# Side chains at the interface of a nanobody and a DUF3243 protein

The target is a DUF3243 domain-containing protein from Alicyclobacillus, possibly just one domain of it.

Target sequence: MGVMETFENWKQFLGEHVDRAKEAGLNQDQLANIATKVGEFLASKVDPKNPEQQLLKEMWNVADDEERRAIASIMVKMADRAH

Starting nanobody: EVQLVESGGGLVQPGGSLTLSCAASGFDFEFSAMAWYRQAPGKKRELVAGILVADIAYYADSVKGRFTISRDNAKNSVYLQMNSLRAEDTAVYYCAASVFDSRRGQSIRYWGQGTLVTVSS

This is the structural model for those sequences.
Amino acid sequence: MGVMETFENWKQFLGEHVDRAKEAGLNQDQLANIATKVGEFLASKVDPKNPEQQLLKEMWNVADDEERRAIASIMVKMADRAH
Amino acid sequence: EVQLVESGGGLVQPGGSLTLSCAASGFDFEFSAMAWYRQAPGKKRELVAGILVADIAYYADSVKGRFTISRDNAKNSVYLQMNSLRAEDTAVYYCAASVFDSRRGQSIRYWGQGTLVTVSS
């Protein structure tokens, strides 16, 4: 899957999902929840293809719910800056 | 090639129900965001409902509580269950897919041809 080959693609994939939710008028708490669930999807469905993805997956696997939400929030901010 | 084929539209009385279906092909469905939009005569196309990866659904305020979006990744299909239909729900309903293009680093939207829903008293 080409979308999963680079860490930049993971960031943009997450950002695109958040953008769809923003179009629907969802608030910041709802957007954070969506980002966390997309992160869980990526962690469960995609084998890491590079060291950045591997590190992120390892961090995710040891993180609790609040920590996962924080990681997802940071990833959304990184994706927004790339726009 | 990306294809989206809607079905299930028709004529229905107010208060009635319809289920719309969209069969998708030509892309990795499980990794794509899907949505239903509608366009009534003389109006702009508007979002009705969307469904993200991990089955995260969201809805326009006008349809909350009446419409349900779902997806079946095994069948590459997305559905819209429409209940308690009203005259203002009359529109052409379009299936949409947001398919991530790794070369561009962004999603490309694809649209179906639409299916007409008419709610007539």

Residues are numbered sequentially along each chain, not by an antibody scheme. All structures and binding outcomes here are predictions from modelled interfaces, not measurements.

The starting design sits on a mostly helical surface. In CDR1, Glu30 forms a salt bridge with target Lys45, and Phe31 lies against target Met4, Phe41 and Val46. CDR2 places Val53 among target Phe13, His17, Val38 and Phe41. In CDR3, Phe100 covers target Val3, Asn9, Gln12 and Phe13, while Arg109 sits near the like charge of target Arg20.

## 1. Y58L and Q106R

In CDR2, Tyr58 rests on target Arg20 and Ala24; in CDR3, Gln106 grazes target Glu16. Together the mutations are predicted to boost binding, and both are carried forward.

Leu58 keeps the tyrosine's partners and adds target Ala21 and Leu26, a nonpolar patch that may suit a branched aliphatic chain. Arg106 lies against target Gln12, and binder Ser107 gains a hydrogen bond to target Glu16. Either mutation could supply the gain.

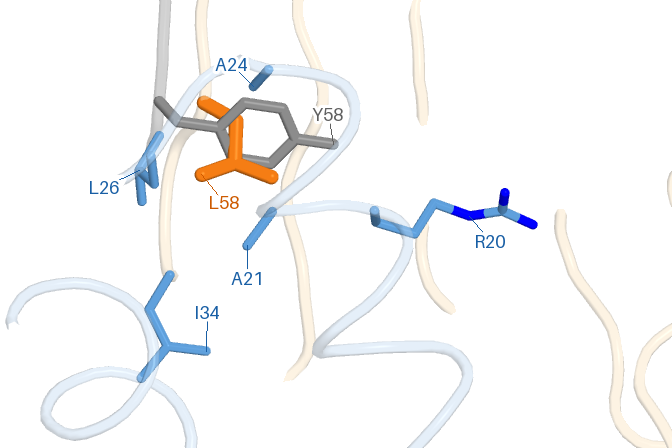
Y58L with target Arg20, Ala21, Ala24, Leu26 and Ile34, showing the old side chain in gray, the new in orange and target residues in blue. The close-ups each come from a single predicted structure, whose polar contacts are dashed; a bond that most other predictions lack is treated as absent in the text.

## 2. F100L and R106K

Binder Phe100 now spans target Gly2, Val3, Asn9, Gln12 and Phe13, and binder Arg106 also meets Gln12. Predicted binding is about unchanged, and neither mutation is kept.

Leu100 reaches only target Val3 and Asn9, and Lys106 hardly meets Gln12. Binder Phe31 picks up target Val3 and Phe13, perhaps compensating for the lost ring.

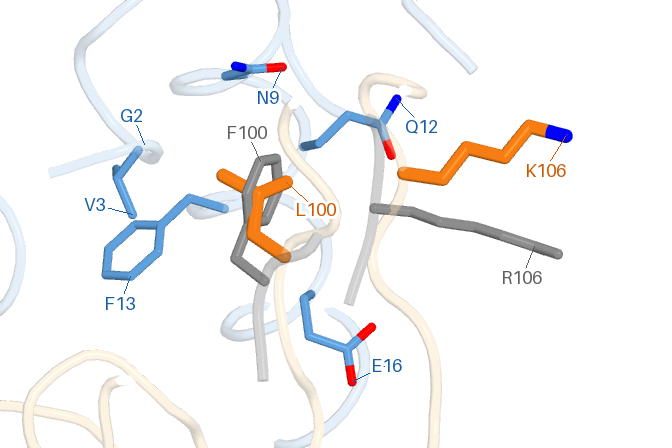
F100L and R106K with target Gly2, Val3, Asn9, Gln12, Phe13 and Glu16.

## 3. E30N

In CDR1, Glu30 lies on target Phe41 and pairs with target Lys45. Asparagine is predicted to diminish binding, so glutamate stays.

Asn30 loses the salt bridge and only brushes Phe41. This single mutation suggests that glutamate's charge, its reach or both matter here.

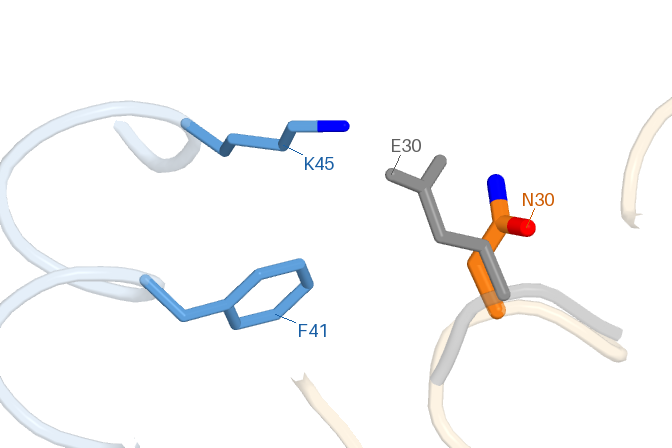
E30N with target Phe41 and Lys45.

## 4. F100Y and R109D

Binder Phe100 covers the patch around target Asn9 and Phe13, and binder Arg109 sits near target Arg20. The modelled interaction gets weaker, and the pair is dropped.

Tyr100 hydrogen-bonds to Asn9 but loses target Gly2 and Phe13, while Asp109 finds no lasting partner. The hydroxyl may displace the ring, though the charge reversal could also be responsible.

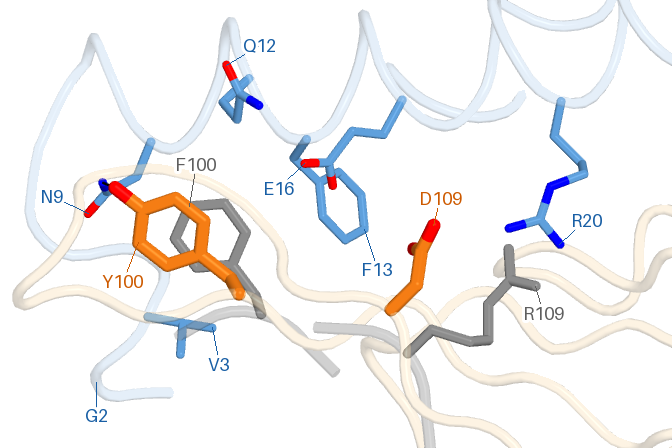
F100Y and R109D with target residues including Asn9, Phe13 and Arg20.

## 5. F31E and R109D

In CDR1, Phe31 contacts target Phe41 and Val46; in CDR3, Arg109 neighbours target Arg20. This variant is predicted to destabilize the complex and is set aside.

Asp109 now forms a salt bridge with Arg20, but Glu31 only skims target Phe13 and Phe41. Putting a charge in place of a ring on this hydrophobic surface probably costs more than the bridge returns.

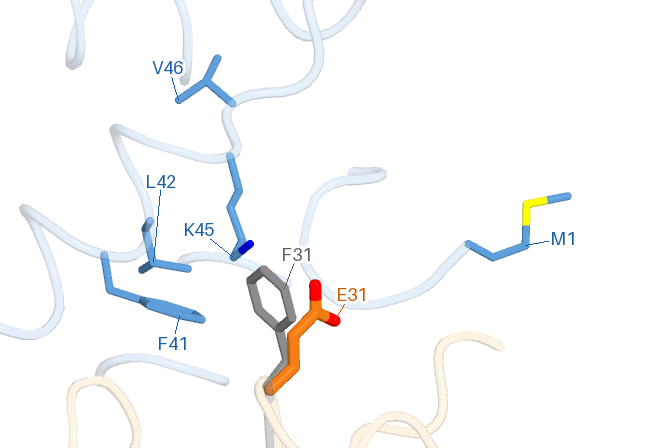
F31E with target Met1, Phe41, Leu42, Lys45 and Val46.

## 6. L52Y and L58V

In CDR2, Leu52 meets target His17 and Arg20, and Leu58 covers target Arg20, Ala21, Ala24 and Leu26. The pair is predicted to diminish binding sharply, so both leucines stay.

The nanobody cannot be placed reliably, leaving no contacts to explain the loss. Tyrosine might crowd its site, or valine might fall short of its patch.

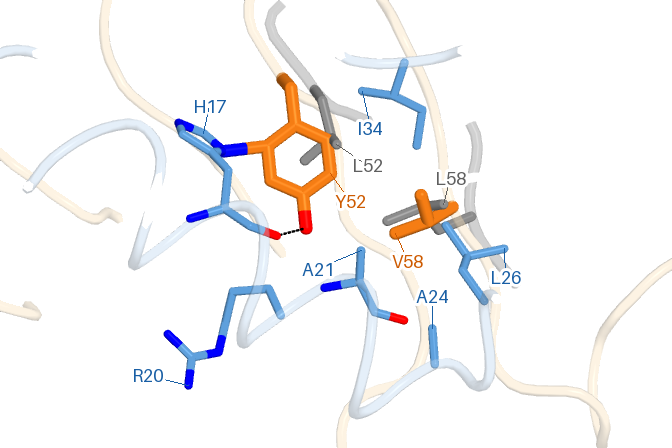
L52Y and L58V with target His17, Arg20, Ala21, Ala24, Leu26 and Ile34.

## 7. E30W and A54M

Binder Glu30 and Ala54 both touch target Phe41, and Glu30 also pairs with target Lys45. The modelled interaction gets much weaker, and neither mutation is kept.

Again, no trustworthy arrangement emerges. Lost charge pairing and added bulk around Phe41 are plausible but unconfirmed causes.

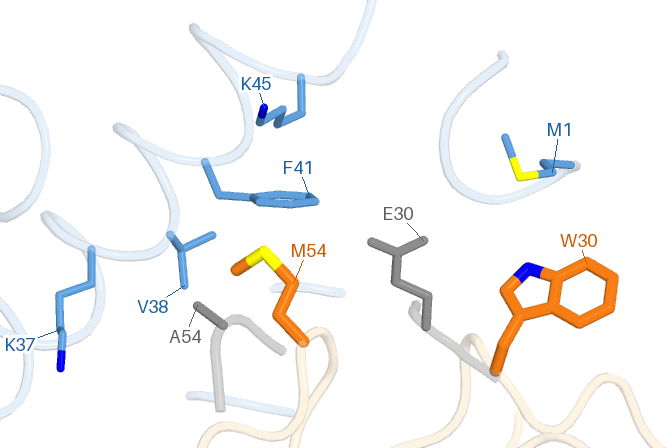
E30W and A54M with target Met1, Lys37, Val38, Phe41 and Lys45.

## 8. D28R and V53I

In CDR1, Asp28 grazes target Met1; in CDR2, Val53 nestles among target Phe13, His17, Val38 and Phe41. The mutations are predicted to destabilize the complex and are discarded.

Arg28 has no steady partner. Ile53 adds target Leu42, but binder Glu30 and Phe31 both lose Phe41, and the salt bridge to target Lys45 breaks. Either mutation may have shifted CDR1.

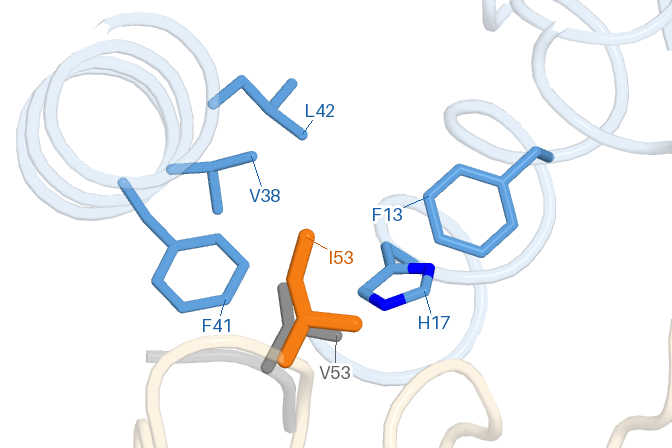
V53I with target Phe13, His17, Val38, Phe41 and Leu42.

## 9. E30D and S102A

Binder Glu30 engages target Phe41 and Lys45, while Ser102 in CDR3 touches target Gly2. This variant is predicted to diminish binding, leaving the best design so far unchanged.

Asp30 keeps the charge but loses the salt bridge and scarcely reaches Phe41, which suggests that length matters. Ala102 only brushes target Gly2 and Glu5, and its share cannot be separated here.

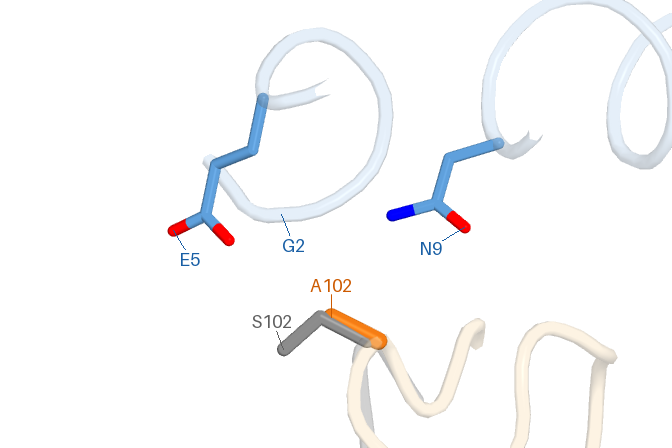
S102A with target Gly2, Glu5 and Asn9.

## 10. G105N

In CDR3, Gly105 makes only glancing contact with target Asn9 and Gln12. Asparagine is predicted to stabilize the complex and joins the best design so far.

Asn105 rests on target Glu8 and Gln12 and hydrogen-bonds to both the backbone and side chain of Asn9. The backbone of binder Ser102 also bonds to Asn9. An amide can both donate and accept hydrogen bonds, which likely suits this polar stretch of helix.

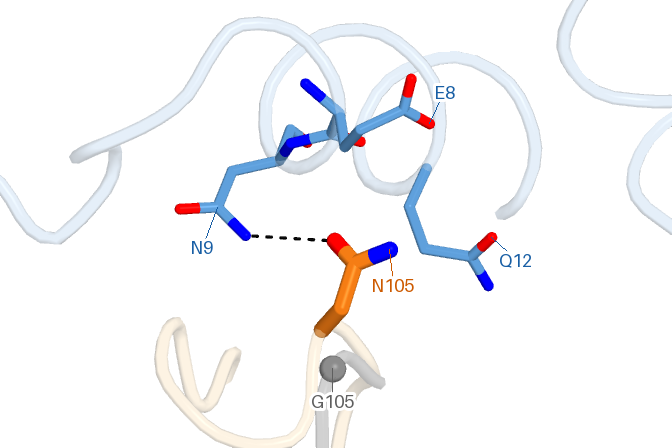
G105N with target Glu8, Asn9 and Gln12.

## 11. S102A

Binder Ser102 now touches target Val3 and bonds through its backbone to target Asn9. The modelled interaction holds about steady, and serine stays.

Ala102 preserves both contacts, so the hydroxyl seems dispensable. This points toward E30D as the cause in variant 9, although the background differs.

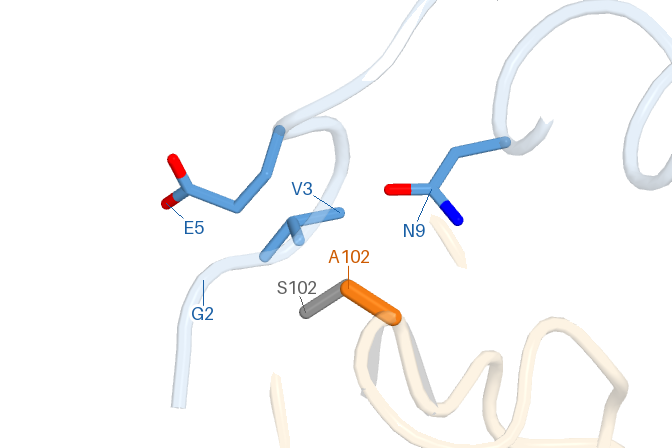
S102A with target Gly2, Val3, Glu5 and Asn9.

## 12. F31Y and S98K

Binder Phe31 lies against target Phe41, Lys45 and Val46, and Ser98 in CDR3 hydrogen-bonds to target Arg20. The pair is predicted to diminish binding and is not kept.

Tyr31 gains a hydrogen bond to the Lys45 backbone, while Lys98 replaces a hydrogen bond with a positive charge beside Arg20. Repulsion is a plausible cause, but neither mutation is tested alone.

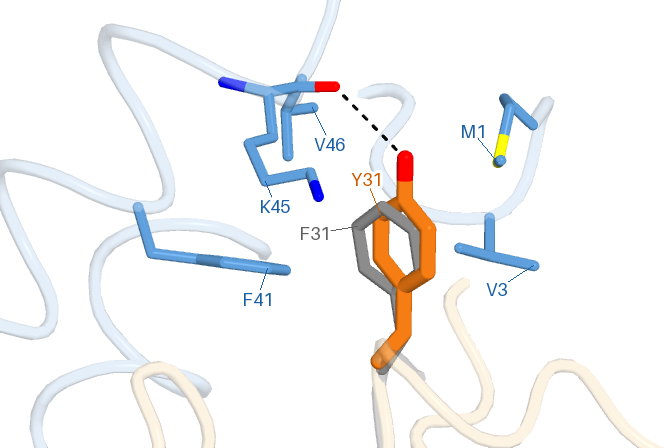
F31Y with target Met1, Val3, Phe41, Lys45 and Val46.

## 13. V53A and N105S

Binder Val53 occupies the pocket that includes target Val38, and binder Asn105 engages target Glu8, Asn9 and Gln12. With both shortened, the modelled interaction gets weaker, so neither change is adopted.

Ala53 loses Val38, though its backbone bonds to target His17. Ser105 retains only a hydrogen bond to Asn9. Each smaller residue probably fills its site less completely.

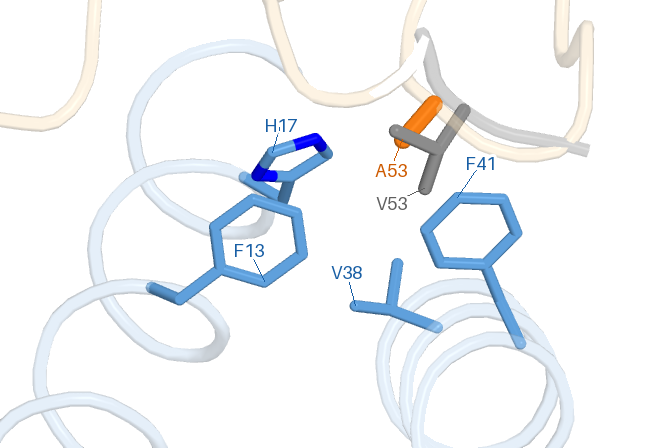
V53A with target Phe13, His17, Val38 and Phe41.

## 14. V53I and N105G

Binder Val53 contacts target Phe13, His17, Val38 and Phe41, while binder Asn105 bonds to target Asn9. This variant is predicted to destabilize the complex greatly and is dropped.

Ile53 keeps valine's partners, but Gly105 loses the hydrogen bonds, undoing variant 10. That reversal likely explains part of the loss. Isoleucine may add strain, though its contacts do not show it.

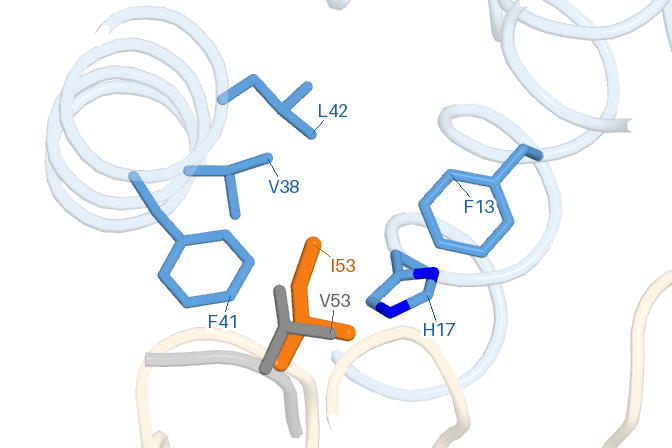
V53I with target Phe13, His17, Val38, Phe41 and Leu42.

## 15. E30W and S102T

Binder Glu30 meets target Phe41 and Lys45, and binder Ser102 meets target Val3 and Asn9. The modelled interaction gets far weaker, and both mutations are discarded.

Trp30 lies on Phe41 but cannot form the salt bridge, and binder Phe31 loses Phe41. Thr102 touches target Gly2 and Asn9 without the backbone hydrogen bond. Both tryptophan variants fare very poorly, casting suspicion on Trp30 without isolating it.

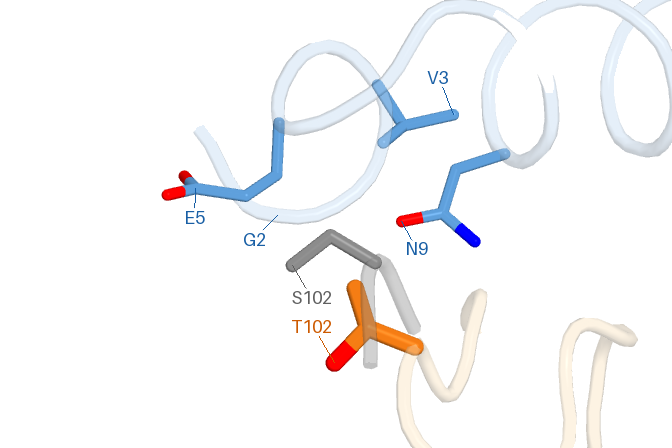
S102T with target Gly2, Val3, Glu5 and Asn9.

## 16. A33P and F100L

In CDR1, Ala33 touches target Arg20; in CDR3, Phe100 now covers target Met4, Asn9, Gln12, Phe13 and Glu16. The pair is predicted to boost binding and is carried forward.

Pro33 rests on target His17, and Leu100 keeps only Met4 and Gln12. Binder Phe31 gains target Phe13 and binder Leu52 gains target Ile34, while some other contacts lapse. Proline may steady CDR1, and F100L brought no net gain in variant 2, but neither mutation is isolated.

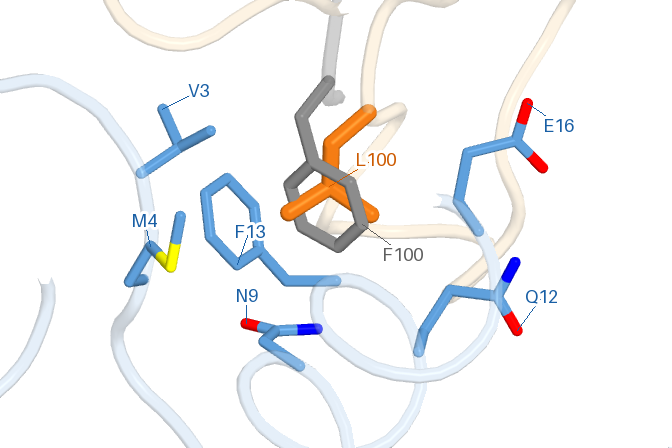
F100L with target Val3, Met4, Asn9, Gln12, Phe13 and Glu16.

## 17. V53H and R109D

Binder Val53 sits against target Phe13, His17 and Phe41, and binder Arg109 remains near target Arg20. The mutations are predicted to diminish binding severely and are not kept.

The nanobody now sits differently, with His53 against target Trp10 and Phe41, and Asp109 near the like charge of target Glu16. Histidine may be too large or polar for the pocket, and aspartate may exchange one repulsion for another.

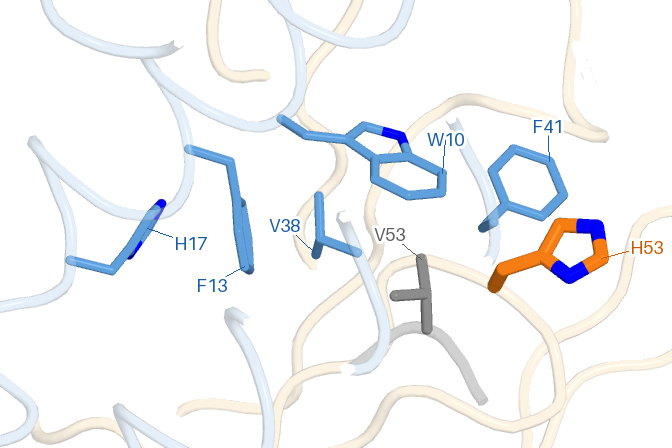
V53H with target Trp10, Phe13, His17, Val38 and Phe41.

## 18. Y59V

In CDR2, Tyr59 just grazes target Ala24. Predicted binding stays about the same, and tyrosine is retained.

Val59 makes no lasting target contact, suggesting that this position contributes little to the interface.

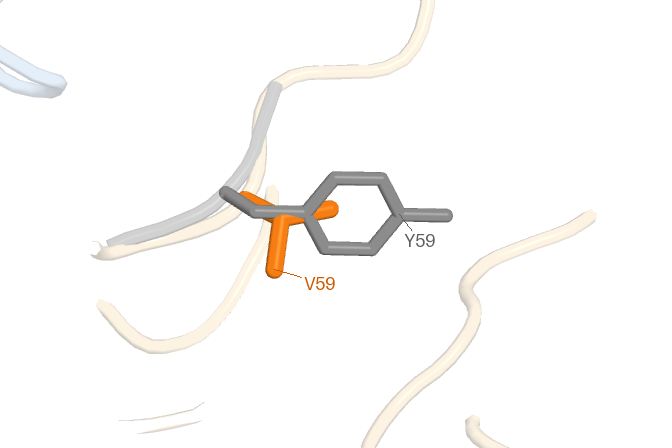
Y59V, with no target residue close enough to be drawn.

## What this target wants from a binder

The best design overall is variant 16, which carries A33P, Y58L, F100L, G105N and Q106R. Its interface is modelled with confidence, and it is predicted to bind far better than the start.

Final sequence: EVQLVESGGGLVQPGGSLTLSCAASGFDFEFSPMAWYRQAPGKKRELVAGILVADIALYADSVKGRFTISRDNAKNSVYLQMNSLRAEDTAVYYCAASVLDSRRNRSIRYWGQGTLVTVSS

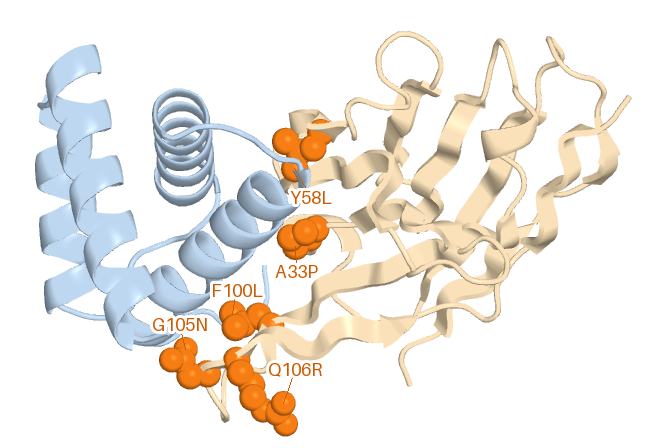
The final complex, with the target pale blue, the binder pale orange and side chains that differ from the start as orange spheres.

The predictions favor a hydrophobic centre with closely matched side-chain sizes. On the binder, this means phenylalanine at 31 and valine at 53 against target Phe13 and Phe41, leucine at 52 by target His17, and leucine at 58 by target Ala21, Ala24 and Leu26. Binder Pro33 with Leu100 is favored as a pair, as is Arg106 with Leu58.

Around that centre, they favor polar residues that reach their partners: glutamate at binder position 30 for target Lys45, and asparagine at 105 for target Asn9. These have the clearest support, from single mutations. Binder position 102 tolerates alanine, and 59 tolerates valine.

The predictions disfavor shorter or much bulkier residues at binder position 30, a negative charge at 31, resizing 53, and lysine at 98 beside target Arg20, though most of this evidence comes from paired mutations. Every variant with aspartate at binder position 109 also ranks lower, so removing an apparent repulsion does not ensure better predicted binding.